# A nanobody against a phytocyanin domain: side chains at the interface

The target, a phytocyanin domain-containing protein from the Heliantheae alliance: MAPFNLKMVVSIAMVASMVFGSSAIQHTVGDASGWVIPDNPNLYADWTSNKIFTVGDSLVFNFPNGTHDVTKVSKDDYVHCHVSNRGSTVRSSPAIFNLNRPGSHFYICSVEGHCAFHQKLAIHVVGG

The starting nanobody: EVQVVESGGGLVQPGGSLRLSCAASGFPFSTRLTGVGWYRQAPGNQHERVAIILGDGSTEYPDSVKGRFTISRDNAKNTGYLQMNSLKSEDTAVYYCATILRDSPGNNGAYWGQGTQVTVSS

This is the structural model for those sequences.
């Protein structure tokens, strides 16, 4: 009984390690559509709807340089398309943001009018 | 209170033209209309953007309307326009205007109207 149970415990641990050994995911925001003022105002909400964001993952925003930016913002700034802290703005593409904390995270394009026309992203990050 | 009112919708035959207007009002002296967007929704469909004009004057159109629709604005009148030419039955929808206000305190998002119906039918 003891030698058989030890082998079972080792096998279960190896399977669990393989599952939990999955690499952190780079999520390409909007997939092939990239970071744009969307034609479909639900583009980014729909993009998030079938994804799980975990601490340790990253977001990748692709856009032609000089056309957009990515600014991480508070929920209130996201709702009102306002930038309280411009120091968080990334203007070069690809813009990469590491997801280091669980909870809700919000990103906008701070170019005038872009966030208002739905160039904005809200995600929920779960613990690693 | 900011108000956005669309007008110019109606019934038109295929191949016809309509001009939609989008009048924004009710802002303080320091607030100016700087951007306009037109969106549409047909029954059973999602909203789609048909035109935007941004503060720098740049415009964007989806392929479905490019060459047929032209967005413009008159900042002195706080009014946006959508010229719709060569209309097709597929253009039948409720058209919504969104406006961007520069120096709008507490809200830098778009202000939306209630929509105007466009029907293209023989």
């Amino acid at each position: 009984m003891a030698p058989f149970n030890l082998k079972m415990v080792v096998s279960i641990a190896m399977v669990a390690s393989m599952v939990f050994g999955s690499s952190a995911i780079q999520h390409t925001v909007g997939d092939a559509s990239g970071w744009v003022i969307p034609d479909n105002p639900n583009l980014y909400a729909d993009w998030t709807s079938n994804k799980i964001f975990t601490v340790g993952d990253s977001l990748v925003f692709n856009f032609p340089n000089g056309t957009h930016d990515v600014t991480k913002v508070s929920k209130d700034d996201y709702v009102h398309c306002h930038v309280s802290n411009r120091g968080s703005t990334v203007r070069s593409s690809p813009a990469i943001f590491n997801l280091n904390r669980p909870g809700s995270h919000f990103y906008i394009c701070s170019v005038e009018g872009h966030c208002a026309f739905h160039q904005k992203l809200a995600i929920h990050v779960v613990g690693g | 209170e900011v108000q956005v009112v669309e007008s110019g919708g109606g019934l038109v035959q295929p191949g016809g033209s309509l001009r939609l207007s989008c009048a924004a009002s009710g802002f303080p002296f320091s607030t100016r209309l700087t951007g306009v967007g037109w969106y549409r929704q047909a029954p059973g469909n999602q909203h789609e953007r048909v035109a935007i004009i941004l503060g720098d004057g740049s415009t964007e159109y989806p392929d479905s309307v490019k060459g047929r629709f032209t967005i413009s604005r008159d900042n002195a009148k706080n009014t946006g326009y959508l010229q719709m030419n060569s209309l097709k039955s597929e253009d039948t929808a409720v058209y919504y205007c969104a406006t961007i206000l520069r120096d709008s305190p507490g809200n830098n998002g778009a202000y939306w109207g209630q929509g105007t119906q466009v029907t293209v039918s023989s």

Residues are numbered sequentially along each chain, with no antibody numbering scheme. Every structure and every effect on binding described here was computed, and none was measured.

The site combined loops with helical segments. Target F117, with I37, G113 and A116 nearby, offered a nonpolar patch to binder Y39, I52, L54 and I100. Along the target loop from I37 to P41, the binder's framework supplied polar contacts: R49 formed a salt bridge with target D39, and Q46 hydrogen-bonded to target N40. From the binder's CDR3, R102 paired with target E112, while N107 and N108 lay against target H80.

Each mutant was made from the best design so far, called the parent sequence, and compared with it.

## The nonpolar patch and the adjoining CDR3 loop

The mutations I52->V in CDR2 and I100->W in CDR3 were together predicted to be very harmful. In the parent sequence, binder I52 rested on target I37 and F117, and binder I100 on target G113, A116 and F117. The mutant could not be placed reliably on the target, so its contacts were unknown. Valine may have left a gap, or tryptophan may have overfilled a space suited to a smaller side chain. Neither mutation was kept.

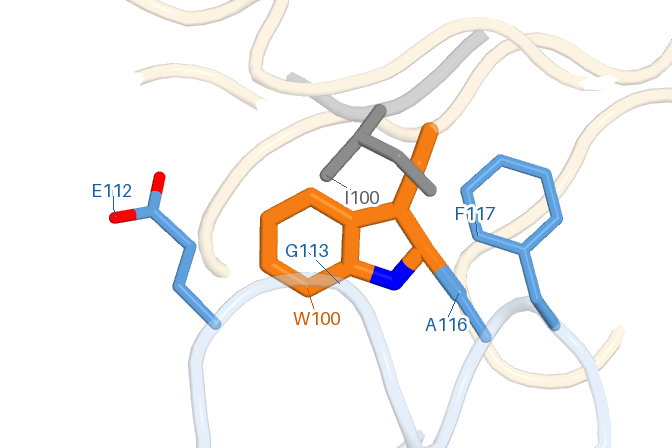
The I100->W mutation, with the old side chain in gray, the new one in orange, and target E112, G113, A116 and F117 in blue. Only one of the repeated predictions is pictured each time, with dashes for its possible hydrogen bonds; the text goes by what most predictions agree on, which may be fewer bonds.

With G109->T and A110->W, both in CDR3, predicted affinity decreased sharply. Binder G109 had only grazed target H80 and A116, and binder A110 had grazed A116. No dependable complex emerged for the mutant. Light contact does not guarantee spare room, and a branched threonine beside a bulky indole may have been more than the loop could accommodate.

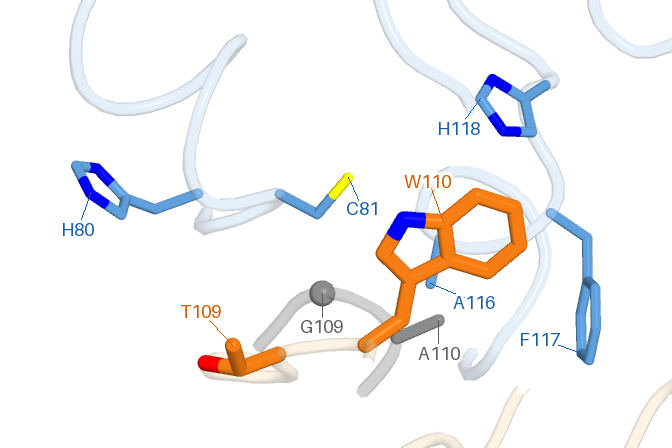
The A110->W and G109->T mutations beside target H80, C81, A116, F117 and H118.

Combining I52->W in CDR2 with N108->Y in CDR3 made the modelled interaction much weaker. The parent sequence had I52 on the nonpolar patch and a main-chain hydrogen bond between its N108 and target H80. The mutant's binding geometry was uncertain. Either large aromatic ring could have crowded the interface, and their effects could not be separated.

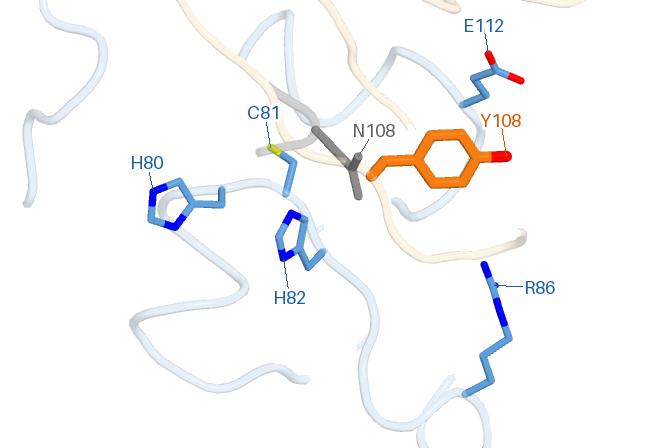
The N108->Y mutation with target H80, C81, H82, R86 and E112.

Predicted affinity was lower for the mutant carrying G37->I in CDR1 and G106->Y in CDR3. Binder G37 had brushed target F117, while binder G106 had no consistent partner, and the mutant gave no trustworthy arrangement to inspect. Glycine can matter by leaving space or by permitting an unusual backbone turn, and either role may have been lost here. The starting design remained the parent sequence.

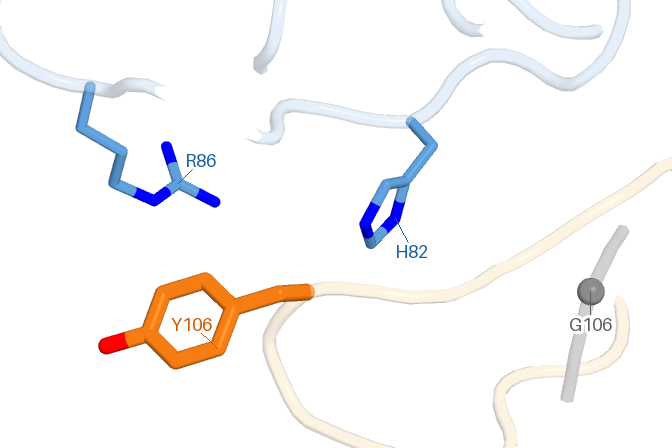
The G106->Y mutation near target H82 and R86, with the mutant superimposed on the parent's pose.

The CDR3 pair P105->R and A110->L was predicted to be helpful. Binder P105 had made no lasting contact, whereas arginine just reached target H82. At binder position 110, a glancing contact with target A116 gave way to leucine packing against target F117. Added nonpolar burial was a plausible cause, although replacing proline could also have relaxed the loop. Both mutations entered the parent sequence.

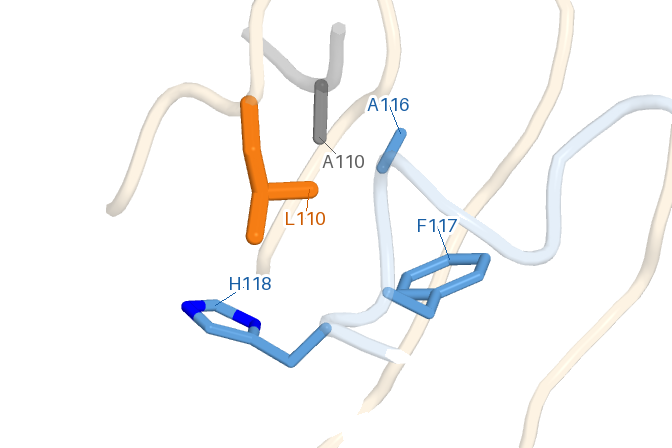
The A110->L mutation beside target A116, F117 and H118.

On its own, N108->I in CDR3 greatly decreased predicted affinity. The asparagine had hydrogen-bonded to the backbone of target C81, in addition to its main-chain bond with target H80. Isoleucine preserved the main-chain bond but could only pack against C81. This suggested that a bulky, branched hydrocarbon was poorly suited to a place beside polar backbone groups, and the mutation was dropped.

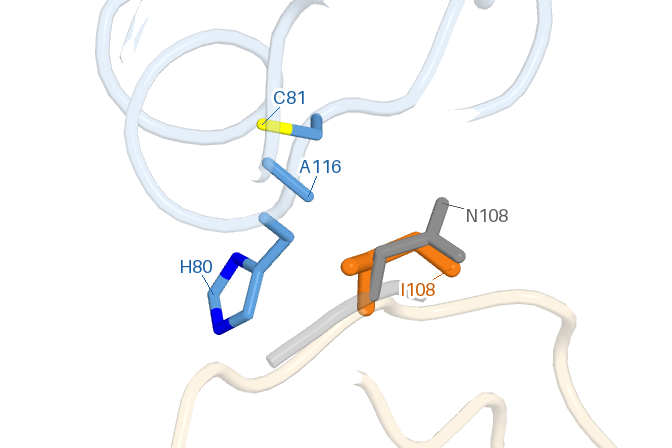
The N108->I mutation with target H80, C81 and A116.

## CDR1, CDR2 and CDR3 around target F117

The modelled interaction became far weaker with G37->R in CDR1. Glycine had sat at the very edge of contact with target F117, and with arginine there the nanobody had no well-defined position on the target. Since nothing else changed, the loss belonged to this mutation. A long, charged side chain probably lacked both room and a polar partner next to the aromatic ring.

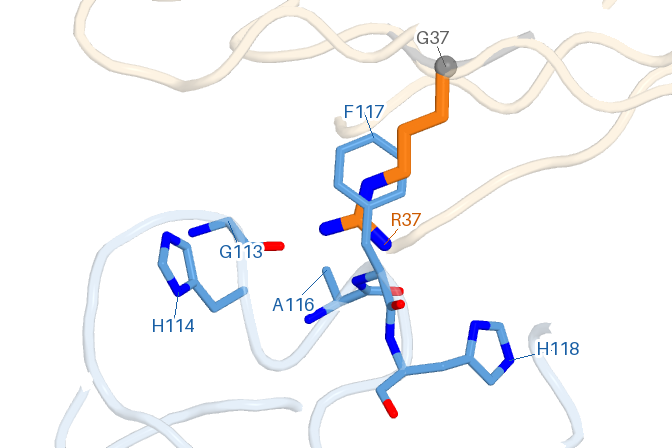
The G37->R mutation, overlaid on the parent's pose, with target G113, H114, A116, F117 and H118.

A mutant with L54->D in CDR2 and N107->L in CDR3 had much lower predicted affinity. Binder L54 had covered target G113 and F117, and binder N107 had leaned on target H80. The new complex was too uncertain to read. Burying a carboxylate against a nonpolar surface costs it its surrounding water, which made aspartate a reasonable suspect, but the leucine may have contributed too.

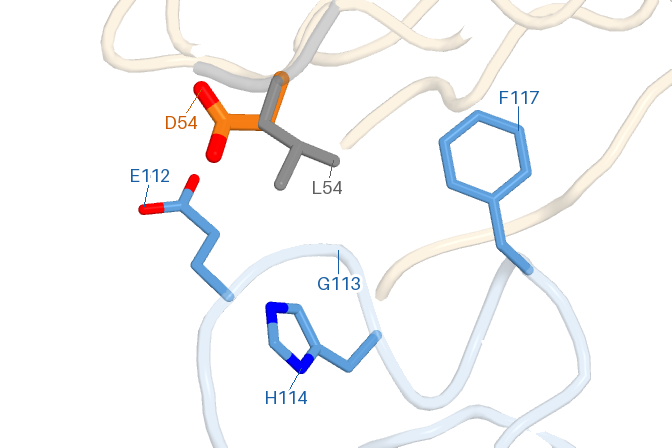
The L54->D mutation, overlaid on the parent's pose, with target E112, G113, H114 and F117.

Predicted affinity increased when I100->V and N108->S were made together in CDR3. Valine still packed against target A116 and F117, but lost the isoleucine's contact with G113. Serine retained the main-chain bond to target H80 and gave up the asparagine's bond to C81. These contacts did not explain the gain, though smaller side chains may have let the loop settle more comfortably. The C81 bond was evidently dispensable, so the earlier isoleucine at 108 more likely suffered from its shape or nonpolar character. Both mutations were carried forward.

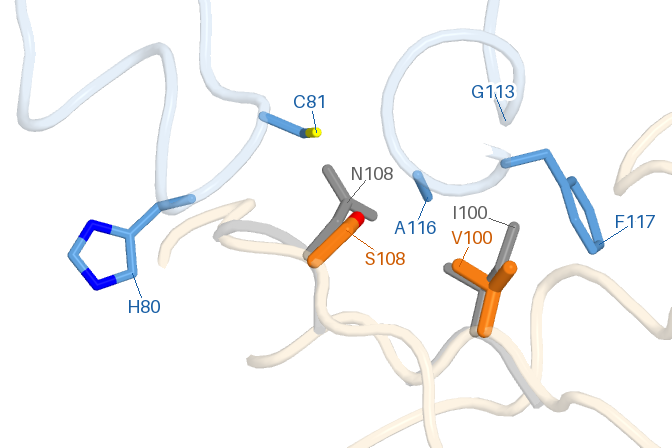
The N108->S and I100->V mutations with target H80, C81, G113, A116 and F117.

Together, L54->R in CDR2 and R105->L in CDR3 were predicted to be harmful. The nanobody adopted a different pose. Where binder L54 had met target G113 and F117, arginine lay against target P41 and H118 and hydrogen-bonded to the backbone of A116. Leucine at binder position 105 lost the faint contact with target H82. The new contacts apparently did not make up for the arrangement they replaced, and the parent sequence stood.

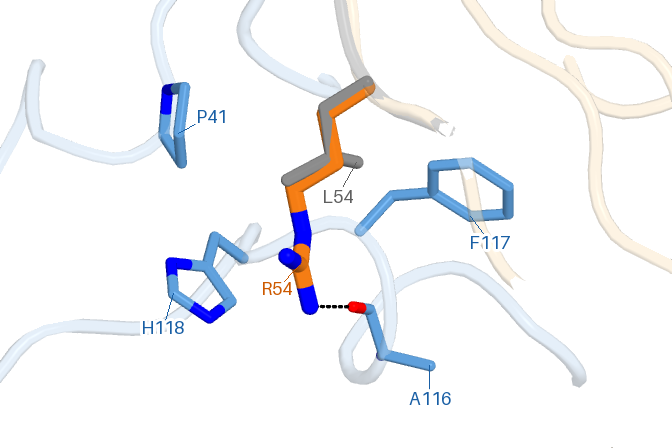
The L54->R mutation with target P41, A116, F117 and H118, with the parent binder superimposed on the mutant's pose.

Introducing I52->F in CDR2 and G106->V in CDR3 left the modelled interaction much weaker. Binder I52 had fitted against target I37 and F117, and binder G106 by now skimmed target H80, C81 and H82. No reliable placement was found for the mutant. Valine, tryptophan and phenylalanine at position 52 had all appeared in poorer mutants, consistent with a need for isoleucine's particular shape. Each had come with a second mutation, however, so that inference stayed tentative.

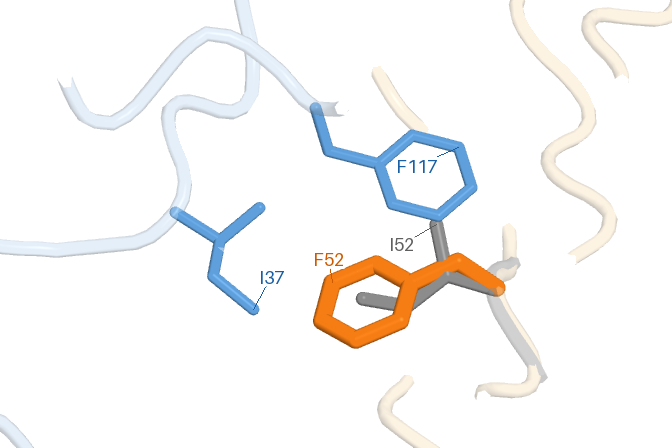
The I52->F mutation, overlaid on the parent's pose, beside target I37 and F117.

## The surfaces at target H80 and E112

The single mutation G109->D in CDR3 made the modelled interaction stronger. Glycine had no persistent contact in the parent sequence, whereas aspartate both hydrogen-bonded to target H80 and packed against it. Binder R105 also gained a backbone hydrogen bond with target H82. A carboxylate is a good acceptor for a histidine ring's NH, and this pairing may have steadied the neighbouring stretch of CDR3. The mutant became the parent sequence.

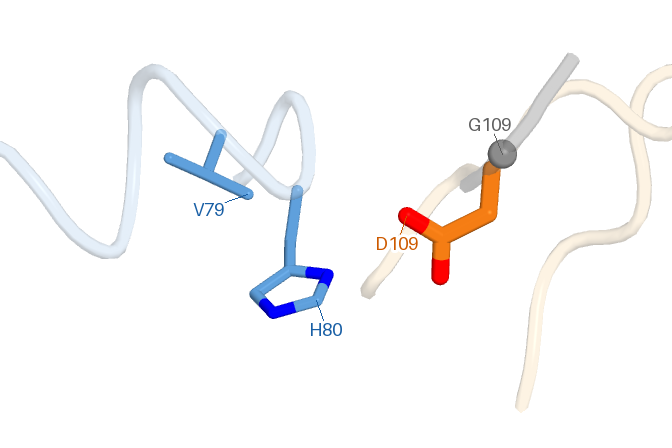
The G109->D mutation beside target V79 and H80.

For T34->A with G37->W, both in CDR1, predicted affinity was far lower. Tryptophan pressed against target G113 and F117, where glycine had scarcely reached F117, but the nanobody sat differently on the target. Binder position 34 moved from a slight contact with target E112 to one with target D39. The indole may have made room for itself by displacing the binder, in keeping with the poorer mutants that carried isoleucine or arginine there.

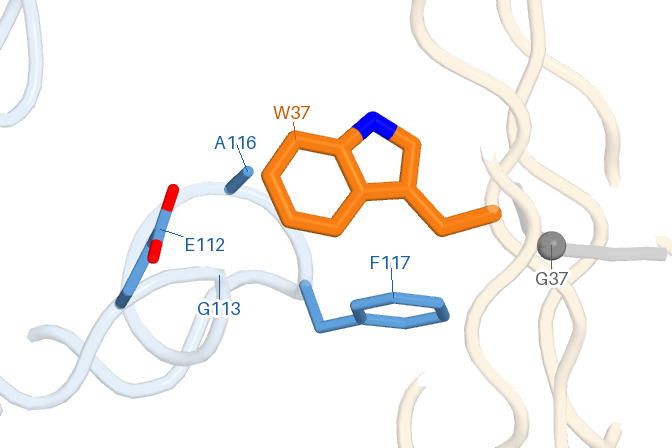
The G37->W mutation with target E112, G113, A116 and F117.

The CDR3 mutations R102->K and S108->D were predicted to be harmless, leaving computed affinity about the same. Lysine maintained the arginine's salt bridge to target E112 and also packed against that residue. Aspartate, like serine, bonded to target H80 through its main chain. A positive charge at 102 and a compact polar residue at 108 thus seemed sufficient. With no clear gain, the parent sequence was retained.

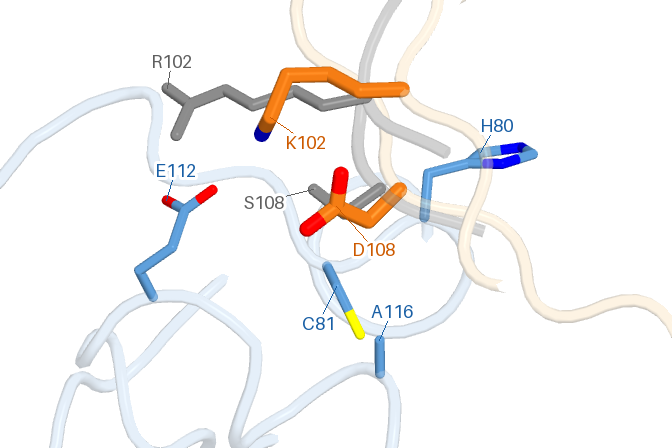
The S108->D and R102->K mutations with target H80, C81, E112 and A116.

Pairing G35->F in CDR1 with N107->T in CDR3 was predicted to be strongly harmful. Binder G35 had only brushed target F117, while phenylalanine lay against target E112, G113 and F117. Threonine kept the asparagine's packing against target H80. Elsewhere, binder Q46 and L110 gained packing with target N40 and H118, respectively, but the backbone hydrogen bond between binder R105 and target H82 disappeared. The contacts gave no clear account of so large a loss, although the ring may have strained the fit. Neither mutation was kept.

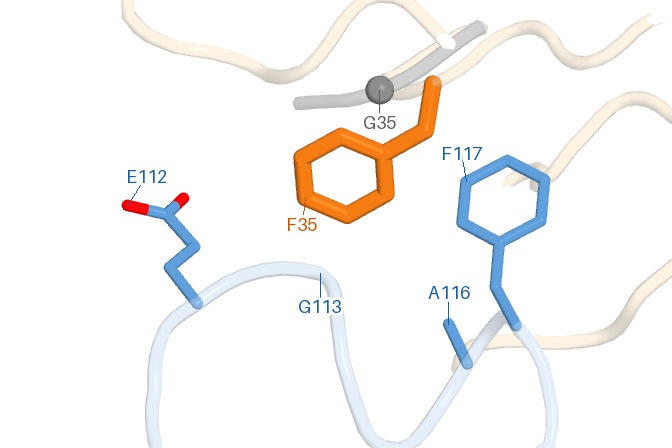
The G35->F mutation with target E112, G113, A116 and F117.

## The whole interface

The best design carried I100->V, P105->R, N108->S, G109->D and A110->L, all in CDR3. Its predicted affinity was far higher than that of the starting nanobody, and its interface was modelled with confidence.

Its sequence: EVQVVESGGGLVQPGGSLRLSCAASGFPFSTRLTGVGWYRQAPGNQHERVAIILGDGSTEYPDSVKGRFTISRDNAKNTGYLQMNSLKSEDTAVYYCATVLRDSRGNSDLYWGQGTQVTVSS

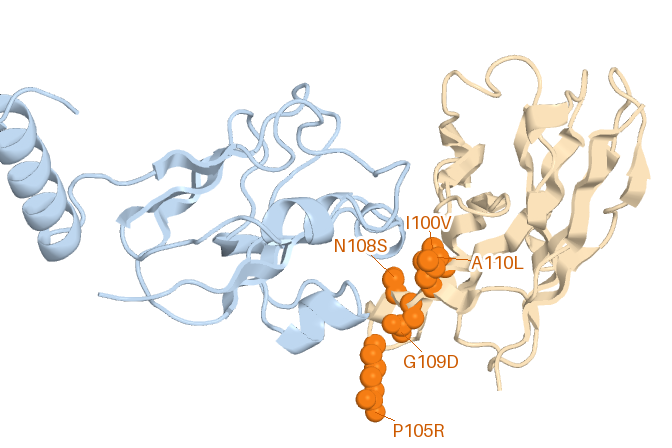
The whole final complex, with the target in pale blue, the binder in pale orange, and side chains that differ from the start as orange spheres.

The predictions favored a binder that surrounded target F117 with Y39 and medium-sized aliphatic side chains: I52, L54, V100 and L110. Polar contacts bordered this core. Binder R49 and Q46 held target D39 and N40, though neither was varied, and a positive side chain at binder position 102, arginine or lysine, paired with target E112.

Along target H80 to H82, the predictions favored aspartate at binder position 109, the only gain traced to a single mutation. They also favored a compact polar residue at 108, whose main chain bonded to H80, with binder N107 and R105 completing that edge.

The clearest choices to avoid were isoleucine at binder position 108 and arginine at 37. Paired mutations argued less directly against enlarging binder G35, G37 or G106, placing aromatic rings at 52, 100 or 110, and putting a charge at 54. In these models, the target favored close-fitting nonpolar side chains around F117 and polar partners near H80.